# Designing a minibinder against a phage protein

Target, a phage protein: MLELSIENIIKPMKTQGKTRVTGSIGDQAIRINLDGLVIHYNGQGLLLETIPGTYGGKRYFFVCPDCERRCRKLFKASHAFACGSCQKVHQATLNRSKTDCCYYWQLAFKECLKVNPEARHIHGYYSRDDFPKRPKYMRLTKYLYHWRRFHYYMDKGDRYWL

Starting binder: QPSLAVKKTKNGIVLLLLFTDDEEAESEEEFRRAKRIGRIAVRRMKELPPSEEPIVIELPSFEPAAVDAALEAAVAARRQ

A model of the two together, with the target as the first chain:
């Protein structure tokens, strides 16, 4: 699946002092206009957004064509770009070929099992709302320990997925 | 002075940007030229590993033959 990172575009353009450039991604031509906040790719207009940078410059982000959230990466499935969540990069291909994210998600699920041994394994799902409710017999400090480890592993797995 | 930046991403995709002194060169002909040059870059960069930094190459022109020769030389230099 084609992955496009905003940093791969911005870094060489800043080095050359250019805000407009033509180029290619694979064998497809692109046209980048940082002043107009748009990239034209294969008939699709990819919108950009900025925020103030740490050192007085601008930080550029994609605006996901599907959900309109700021993102640092776009993924192309078939004919259109969208963020990782919207492209569902996590489907069977992600689960089989991205062992790092699956490894951490499995560790997160093991923390769920420590709280509720009957917790279901959820295929392709990784929501923070799925952590079990505290059982009456479990001390709050033990529950929060597993809760914190669950969120740590979820966050780590999510970084590799996106 | 014409130049380009090219890299192979972690996923094996070749990203190429063309830099020219003519900042208003956004014609349809330039777009088609970028496509031709992109195909050359895909072929020439096939054997290289991904890198975090782009390769920046100065060119005599954006003619496909000039780009092909410059990429061939740059790739050969990085294999050694």
């Amino acid at each position: 699946m084609l992955e496009l990172s905003i940093e791969n575009i911005i870094k060489p353009m800043k080095t050359q002092g250019k805000t407009r450039v033509t180029g290619s991604i694979g064998d497809q031509a692109i046209r980048i206009n940082l002043d107009g906040l748009v990239i034209h790719y294969n008939g699709q207009g990819l919108l950009l957004e900025t925020i103030p940078g740490t050192y007085g410059g601008k930080r550029y982000f994609f605006v996901c064509p599907d959900c309109e959230r700021r993102c640092r990466k776009l993924f192309k499935a078939s004919h259109a770009f969208a963020c990782g969540s919207c492209q569902k990069v996590h489907q069977a291909t992600l689960n089989r070929s991205k062992t790092d994210c699956c490894y951490y998600w499995q560790l997160a699920f093991k923390e769920c099992l420590k709280v509720n041994p009957e917790a279901r394994h959820i295929h392709g799902y990784y929501s923070r709302d799925d952590f079990p409710k505290r059982p009456k017999y479990m001390r709050l400090t033990k529950y929060l320990y597993h809760w914190r480890r669950f969120h740590y592993y979820m966050d780590k797995g999510d970084r590799y997925w996106l | 002075q014409p130049s380009l930046a090219v890299k192979k991403t972690k996923n094996g995709i070749v990203l190429l940007l063309l830099f020219t002194d003519d900042e208003e060169a956004e014609s349809e002909e330039e777009f088609r030229r970028a496509k031709r040059i992109g195909r050359i870059a895909v072929r020439r960069m096939k054997e290289l590993p991904p890198s975090e930094e782009p390769i920046v190459i100065e060119l005599p022109s954006f003619e496909p033959a000039a780009v092909d020769a410059a990429l061939e030389a740059a790739v050969a230099a990085r294999r050694q």

All structures and binding effects here are computed, and only experiments could confirm them.

## Helix 2, strand 2 and the neighboring loop

Binder K35, in helix 2, only grazes target D27, Q28 and A29. How does the mutation K35->G compare with the starting design?

Result: A predicted gain, and this candidate becomes the template, the design on which further mutations are made. G35 keeps faint contact with target D27 and A29. No new interaction explains the gain, though a long side chain may be a burden here.

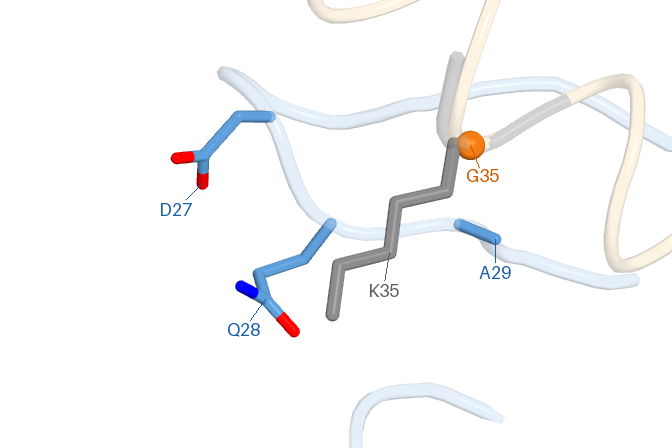
K35->G beside target D27, Q28 and A29, with the old side chain in gray, the new residue in orange and target residues in blue. The close-ups each come from a single predicted structure, whose polar contacts are dashed; the text follows the consensus of the predictions, so the two can differ.

In binder strand 2, L15 rests against target N8, while L18 lies on target T22 and shares a backbone hydrogen bond with it. What do L15->W and L18->H do together?

Result: A large predicted loss, so the template stays. The candidate cannot be placed reliably on the target. Tryptophan may be too bulky, or histidine too polar, but their effects cannot be separated.

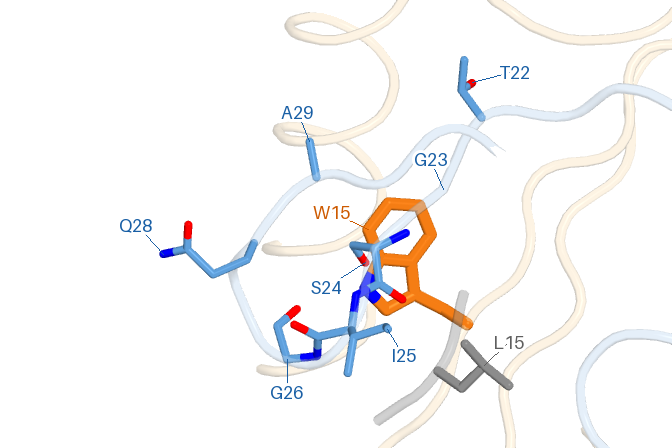
L15->W, superimposed on the template's pose, with target T22 through G26, Q28 and A29.

Binder loop residue D21 makes slight contact with target K18. What follows from D21->F?

Result: The candidate is predicted to bind far more weakly and is set aside. Its position on the target is uncertain, so contacts offer no explanation. An acidic side chain may suit a loop near lysine better than an oily ring does.

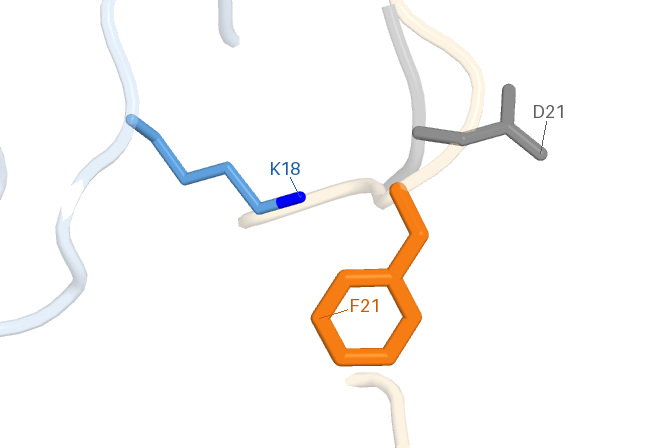
D21->F, superimposed on the template's pose, near target K18.

On binder strand 2, L17 touches target P12, and F19 nestles among target P12, M13, Q16, K18 and V21. How does a candidate with L17->K and F19->W fare?

Result: It underperforms the template by a wide margin in silico. K17 only skims target V21, T22 and G23, W19 finds no lasting contact, and binder L15 and S27 lose interactions too. This largely nonpolar patch probably rejects the charge, the larger ring or both.

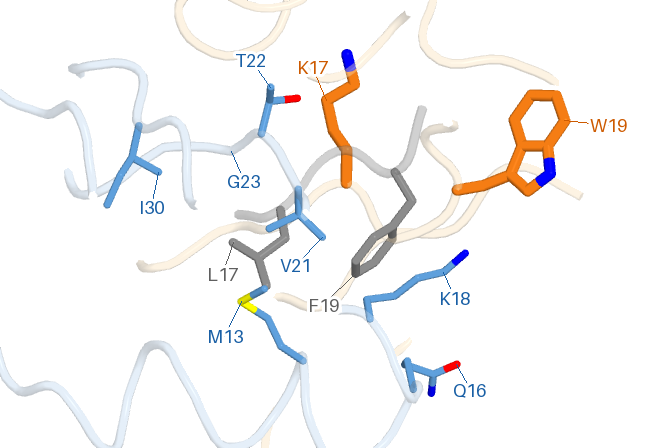
L17->K and F19->W among target M13, Q16, K18, V21, T22, G23 and I30.

Binder L16 pairs with target S24 through a backbone hydrogen bond. What is the effect of L16->A?

Result: A predicted loss, so leucine stays. The backbone bond survives and binder L17 picks up target V21, but binder D22 and A25 leave target R20, and A25 also leaves V21. Leucine may support the binder's shape in a way alanine cannot.

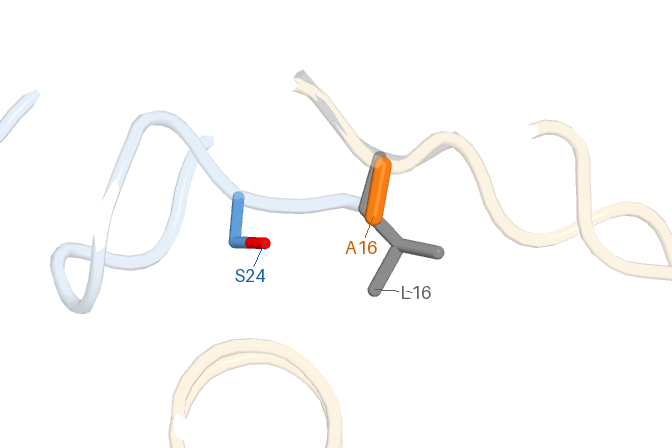
L16->A opposite target S24.

Binder I13, in strand 2, leans on target L2. What happens with I13->Q?

Result: The candidate is predicted to bind more tightly, and Q13 joins G35 in the template. Q13 still meets target L2 and adds a hydrogen bond to the backbone of target E3, while binder L15 gains contact with target I25. Glutamine seems to suit the site by combining a stem that fills space with a polar tip.

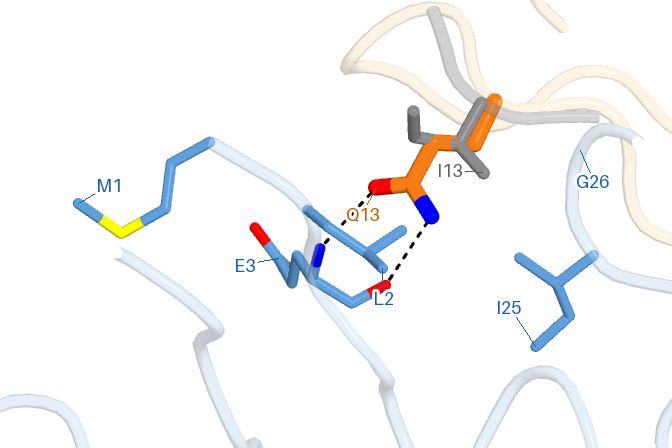
I13->Q with target M1, L2, E3, I25 and G26.

Binder L16 and L18 pair with the backbone of target S24 and T22, respectively, and L18 also rests on T22. How do L16->N and L18->Y compare?

Result: The pair underperforms in silico and is dropped. Both backbone bonds persist, Y18 covers target T22 and G23, and binder E26 and E30 engage target R31. However, binder D22 and A25 lose the same contacts as with L16->A. That parallel suggests a cost of removing L16, although tyrosine may contribute.

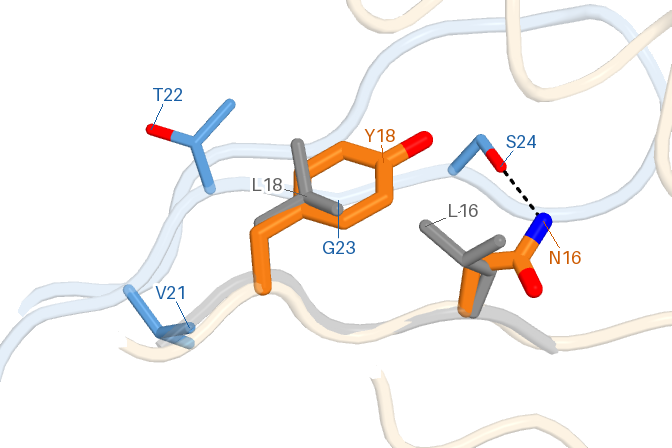
L16->N and L18->Y along target V21 through S24.

Binder V14 shares a backbone hydrogen bond with target G26, and binder F19 occupies the patch around target P12, M13 and V21. What comes of V14->F with F19->Q?

Result: Predicted binding is much weaker, and the template stands. F14 touches target G26 without the backbone bond, and Q19 merely brushes target Q16. Other contacts rearrange, with binder K7 and L15 leaving target N8. Disrupted strand pairing and an emptied nonpolar patch are both plausible causes.

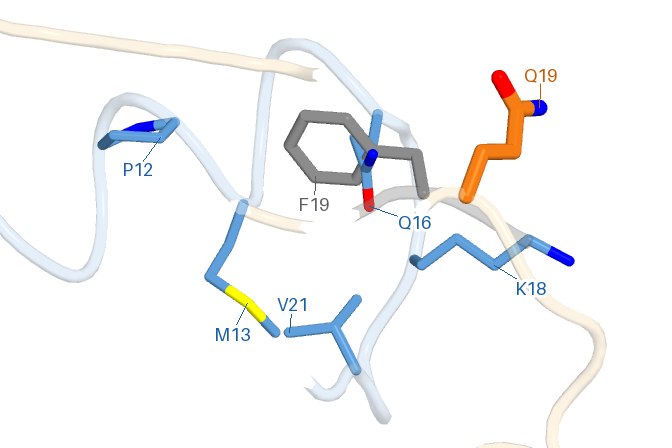
F19->Q with target P12, M13, Q16, K18 and V21.

Binder F31, in helix 2, lies across target A29, I30 and R31. What if F31->W is combined with F19->E, at the patch around target P12, M13 and V21?

Result: A predicted loss, and neither mutation is kept. W31 retains the same partners, whereas E19 has only a faint contact with target Q16, and binder K7 and T20 lose hydrogen bonds. A charge at the nonpolar patch is the likelier cause, but it is not tested alone.

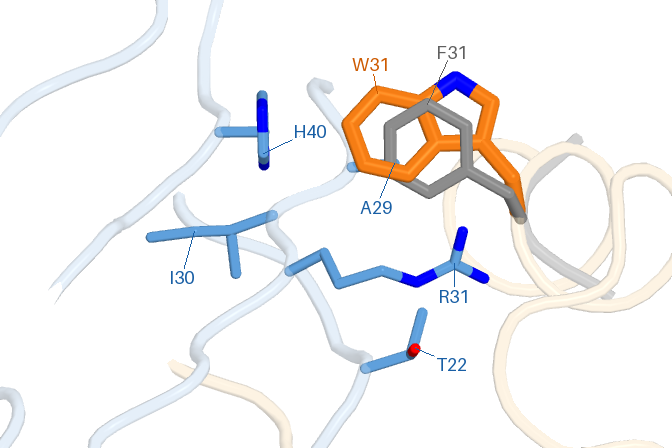
F31->W near target T22, A29, I30, R31 and H40, with the template superimposed on the candidate's pose.

## Around the target's N-terminus

In the template, binder loop residue N11 lightly touches target E3. How does N11->E fare?

Result: Predicted binding is essentially unchanged, so N11 stays. E11 presses against target E3, bringing negative charges together, and binder Q13 loses its bond to the E3 backbone. The added contact may offset these costs.

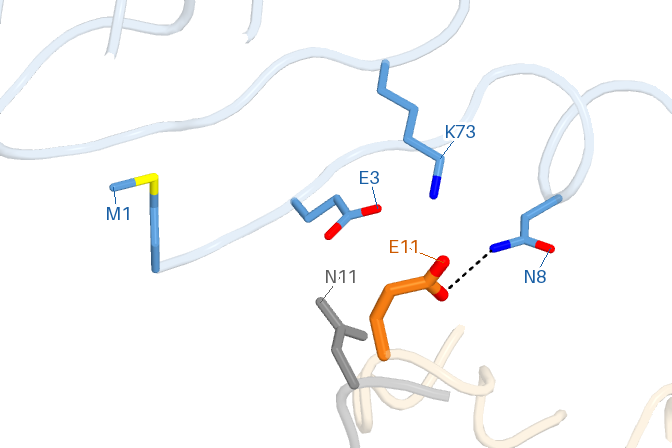
N11->E with target M1, E3, N8 and K73.

Binder Q13 contacts target L2 and hydrogen-bonds to the backbone of target E3. What does Q13->N do?

Result: The candidate is predicted to bind more weakly, so glutamine remains. N13 keeps the L2 contact but lacks the hydrogen bond, and more distant contacts with target R20 and R31 are lost. Asparagine, one carbon shorter, probably cannot place its amide as well.

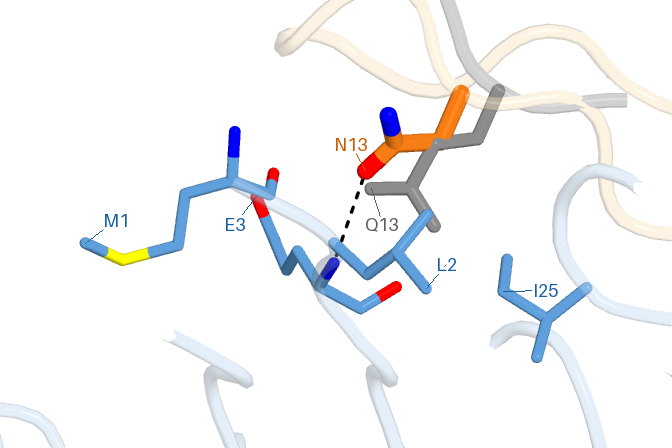
Q13->N with target M1, L2, E3 and I25.

## The face of helix 2 and the flanking strands

Binder G38, in helix 2, sits just within reach of target S24, G26 and D27. What is the effect of G38->N?

Result: A large predicted loss, and glycine is retained. N38 hydrogen-bonds to target S24 and the backbone of G26, and new contacts form at binder S3 and A5. Yet binder K7 and Q13 lose hydrogen bonds, and L17 leaves target P12. Making room for the side chain appears to shift the binder, costing more than the new bonds return.

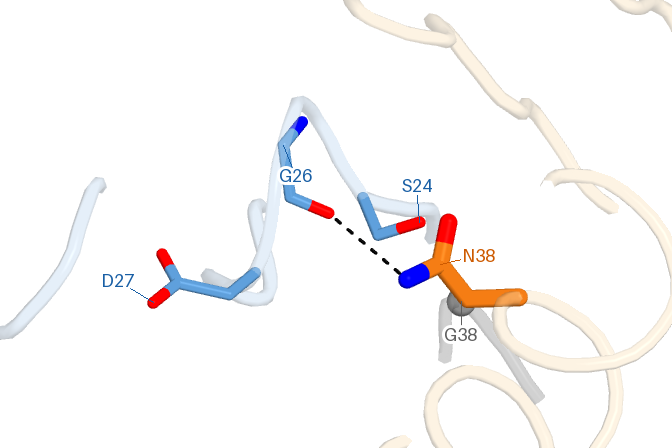
G38->N facing target S24, G26 and D27.

Binder G35 grazes target D27 and A29, and binder V56, in strand 3, grazes target Q16. How do G35->F and V56->T perform together?

Result: They underperform badly in silico and are discarded. F35 settles against target D27, and T56 stays marginal. Binder D21 gains a salt bridge to target K18, but binder D22 and A25 come away from target R20. Crowding at position 35 would fit glycine's advantage over lysine, though threonine could also disturb the fold.

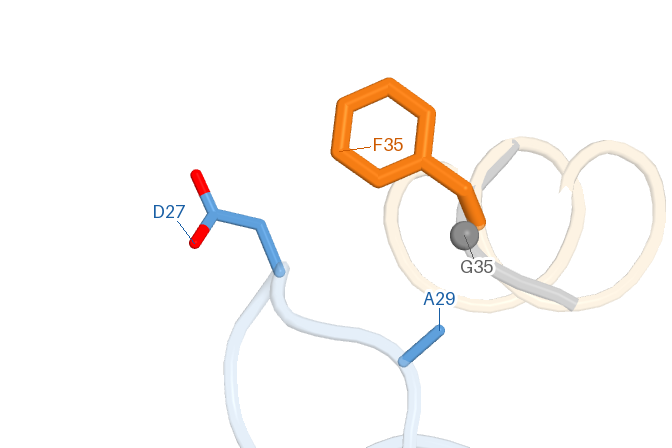
G35->F beside target D27 and A29.

Binder A5, in strand 1, hardly reaches target P12, while binder E30, in helix 2, rests on target T22. What follows from A5->Y with E30->L?

Result: This candidate outperforms the template in silico and replaces it. Y5 lies against target P12, and L30 keeps the T22 contact. Binder L17 gains target V21 and the backbone of binder A25 bonds to target T22, although the salt bridge from binder E53 to target K11 goes. Aromatic rings often sit well on proline, but neither mutation can take sole credit.

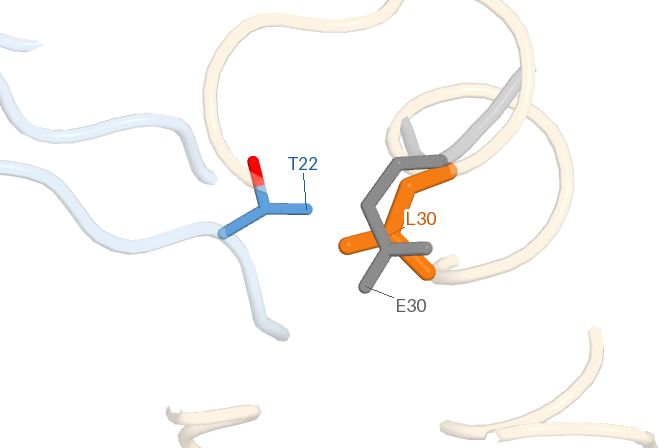
E30->L next to target T22.

## The periphery and the paired strands

Binder A77, in helix 3, has no consistent contact with the target. What does A77->R change?

Result: Predicted binding holds level, and the template keeps alanine. R77 also finds no stable partner, presumably because it lies too far from the interface.

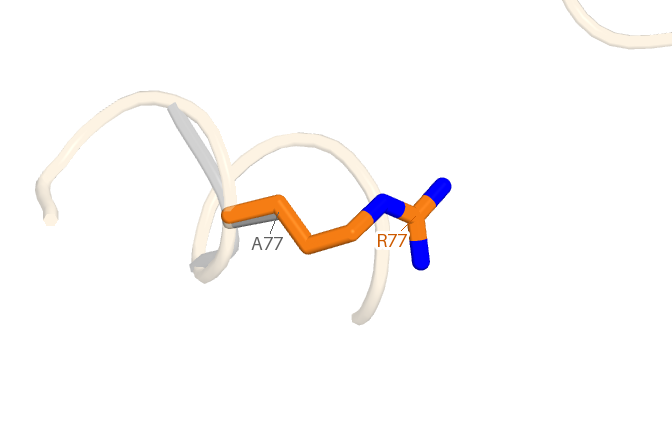
A77->R, with no target residue near enough to show.

Binder loop residue K10 sits near the like charge of target K73, and binder L15 touches target N8 and I25. How does K10->E with L15->Q compare?

Result: About even in silico, so neither is adopted. E10 has no lasting target contact. Q15 keeps both partners and bonds to the backbone of target N8, while binder N11 loses the hydrogen bond it makes to target E3 in this template. The effects may cancel, or each may be small.

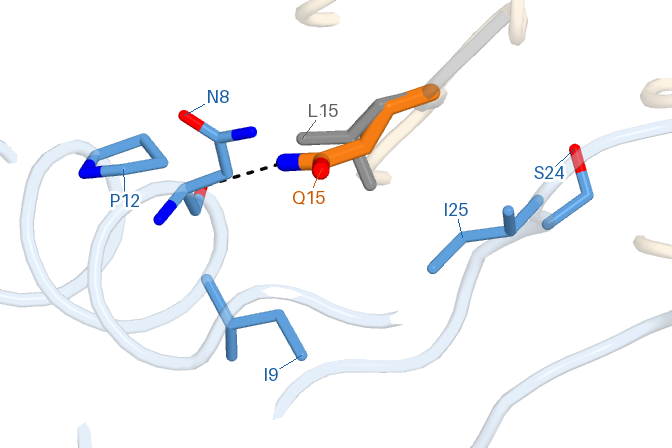
L15->Q among target N8, I9, P12, S24 and I25.

Binder N11 hydrogen-bonds to target E3. What happens with N11->D?

Result: No appreciable predicted change, and N11 remains. D11 bonds to the E3 backbone, binder Q13 loses its own bond there, and binder L18 no longer rests on target T22. One hydrogen bond may be standing in for another.

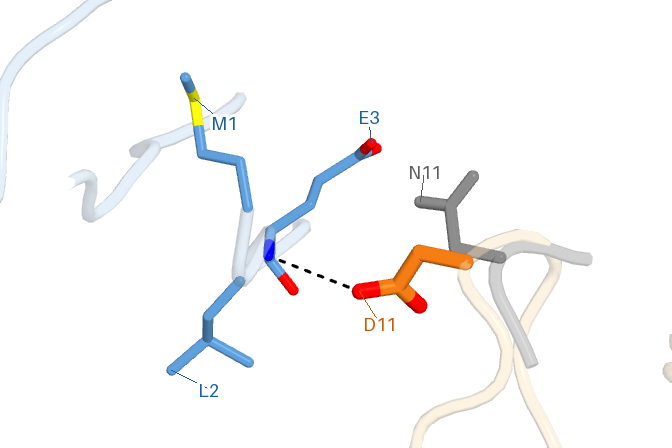
N11->D beside target M1, L2 and E3.

Binder L30 lies against target T22. How does L30->A fare?

Result: It roughly matches the template in silico, and leucine is kept. A30 scarcely meets T22 and binder L18 and A25 lose interactions with it, while binder A34 gains one. Leucine's bulk thus seems dispensable, suggesting that the earlier predicted gain comes from adding Y5 or removing E30.

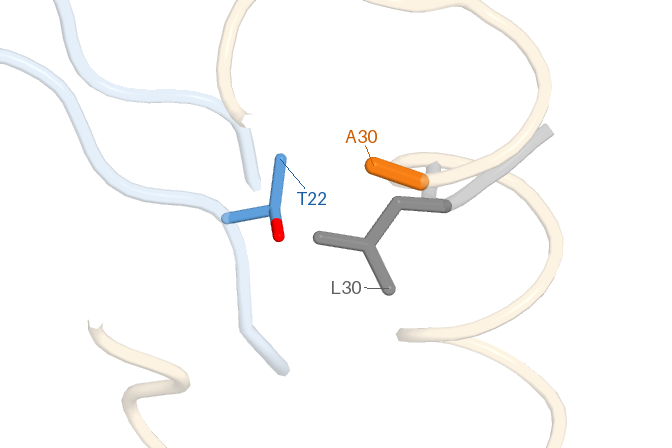
L30->A next to target T22.

## What this target wants from a binder

The best design in the series carries A5->Y, I13->Q, E30->L and K35->G, and is predicted to bind far more tightly than the start, with a confidently modelled interface.

Its sequence: QPSLYVKKTKNGQVLLLLFTDDEEAESEELFRRAGRIGRIAVRRMKELPPSEEPIVIELPSFEPAAVDAALEAAVAARRQ

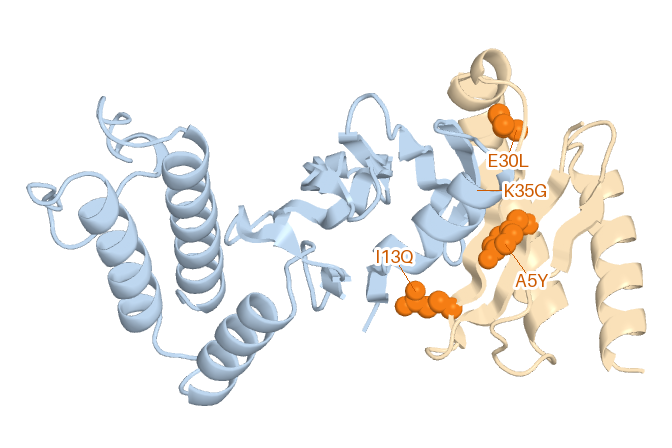
The whole final complex, with the target in pale blue, the binder in pale orange and side chains that differ from the start as orange spheres.

The predictions favor a binder strand that pairs with the target's backbone, joining binder V14, L16 and L18 to target G26, S24 and T22. Leucine is preferred at position 16, even though its hydrogen bond needs no particular side chain. Nonpolar binder L17 and F19 cover the patch around target P12 and V21, with Y5 alongside. Every candidate replacing F19 underperforms in silico, although each carries a second mutation.

On binder helix 2, the models favor an aromatic ring at position 31, over target A29, I30 and R31, and glycine at 35 and 38. Acidic binder E26 and E28 complement target R20 and R31. Near the target's N-terminus, glutamine at binder position 13 does better than isoleucine or asparagine, though its hydrogen bond can be lost without a predicted penalty when position 11 changes.

Binder positions 11, 30 and 77 tolerate the substitutions tried, as do 10 and 15 when changed together to glutamate and glutamine. The predictions argue against bulk at 35 or 38, charged or polar residues at 17 and 19, and phenylalanine at 21. They also disfavor adding a local contact at the expense of the fit across the rest of the interface.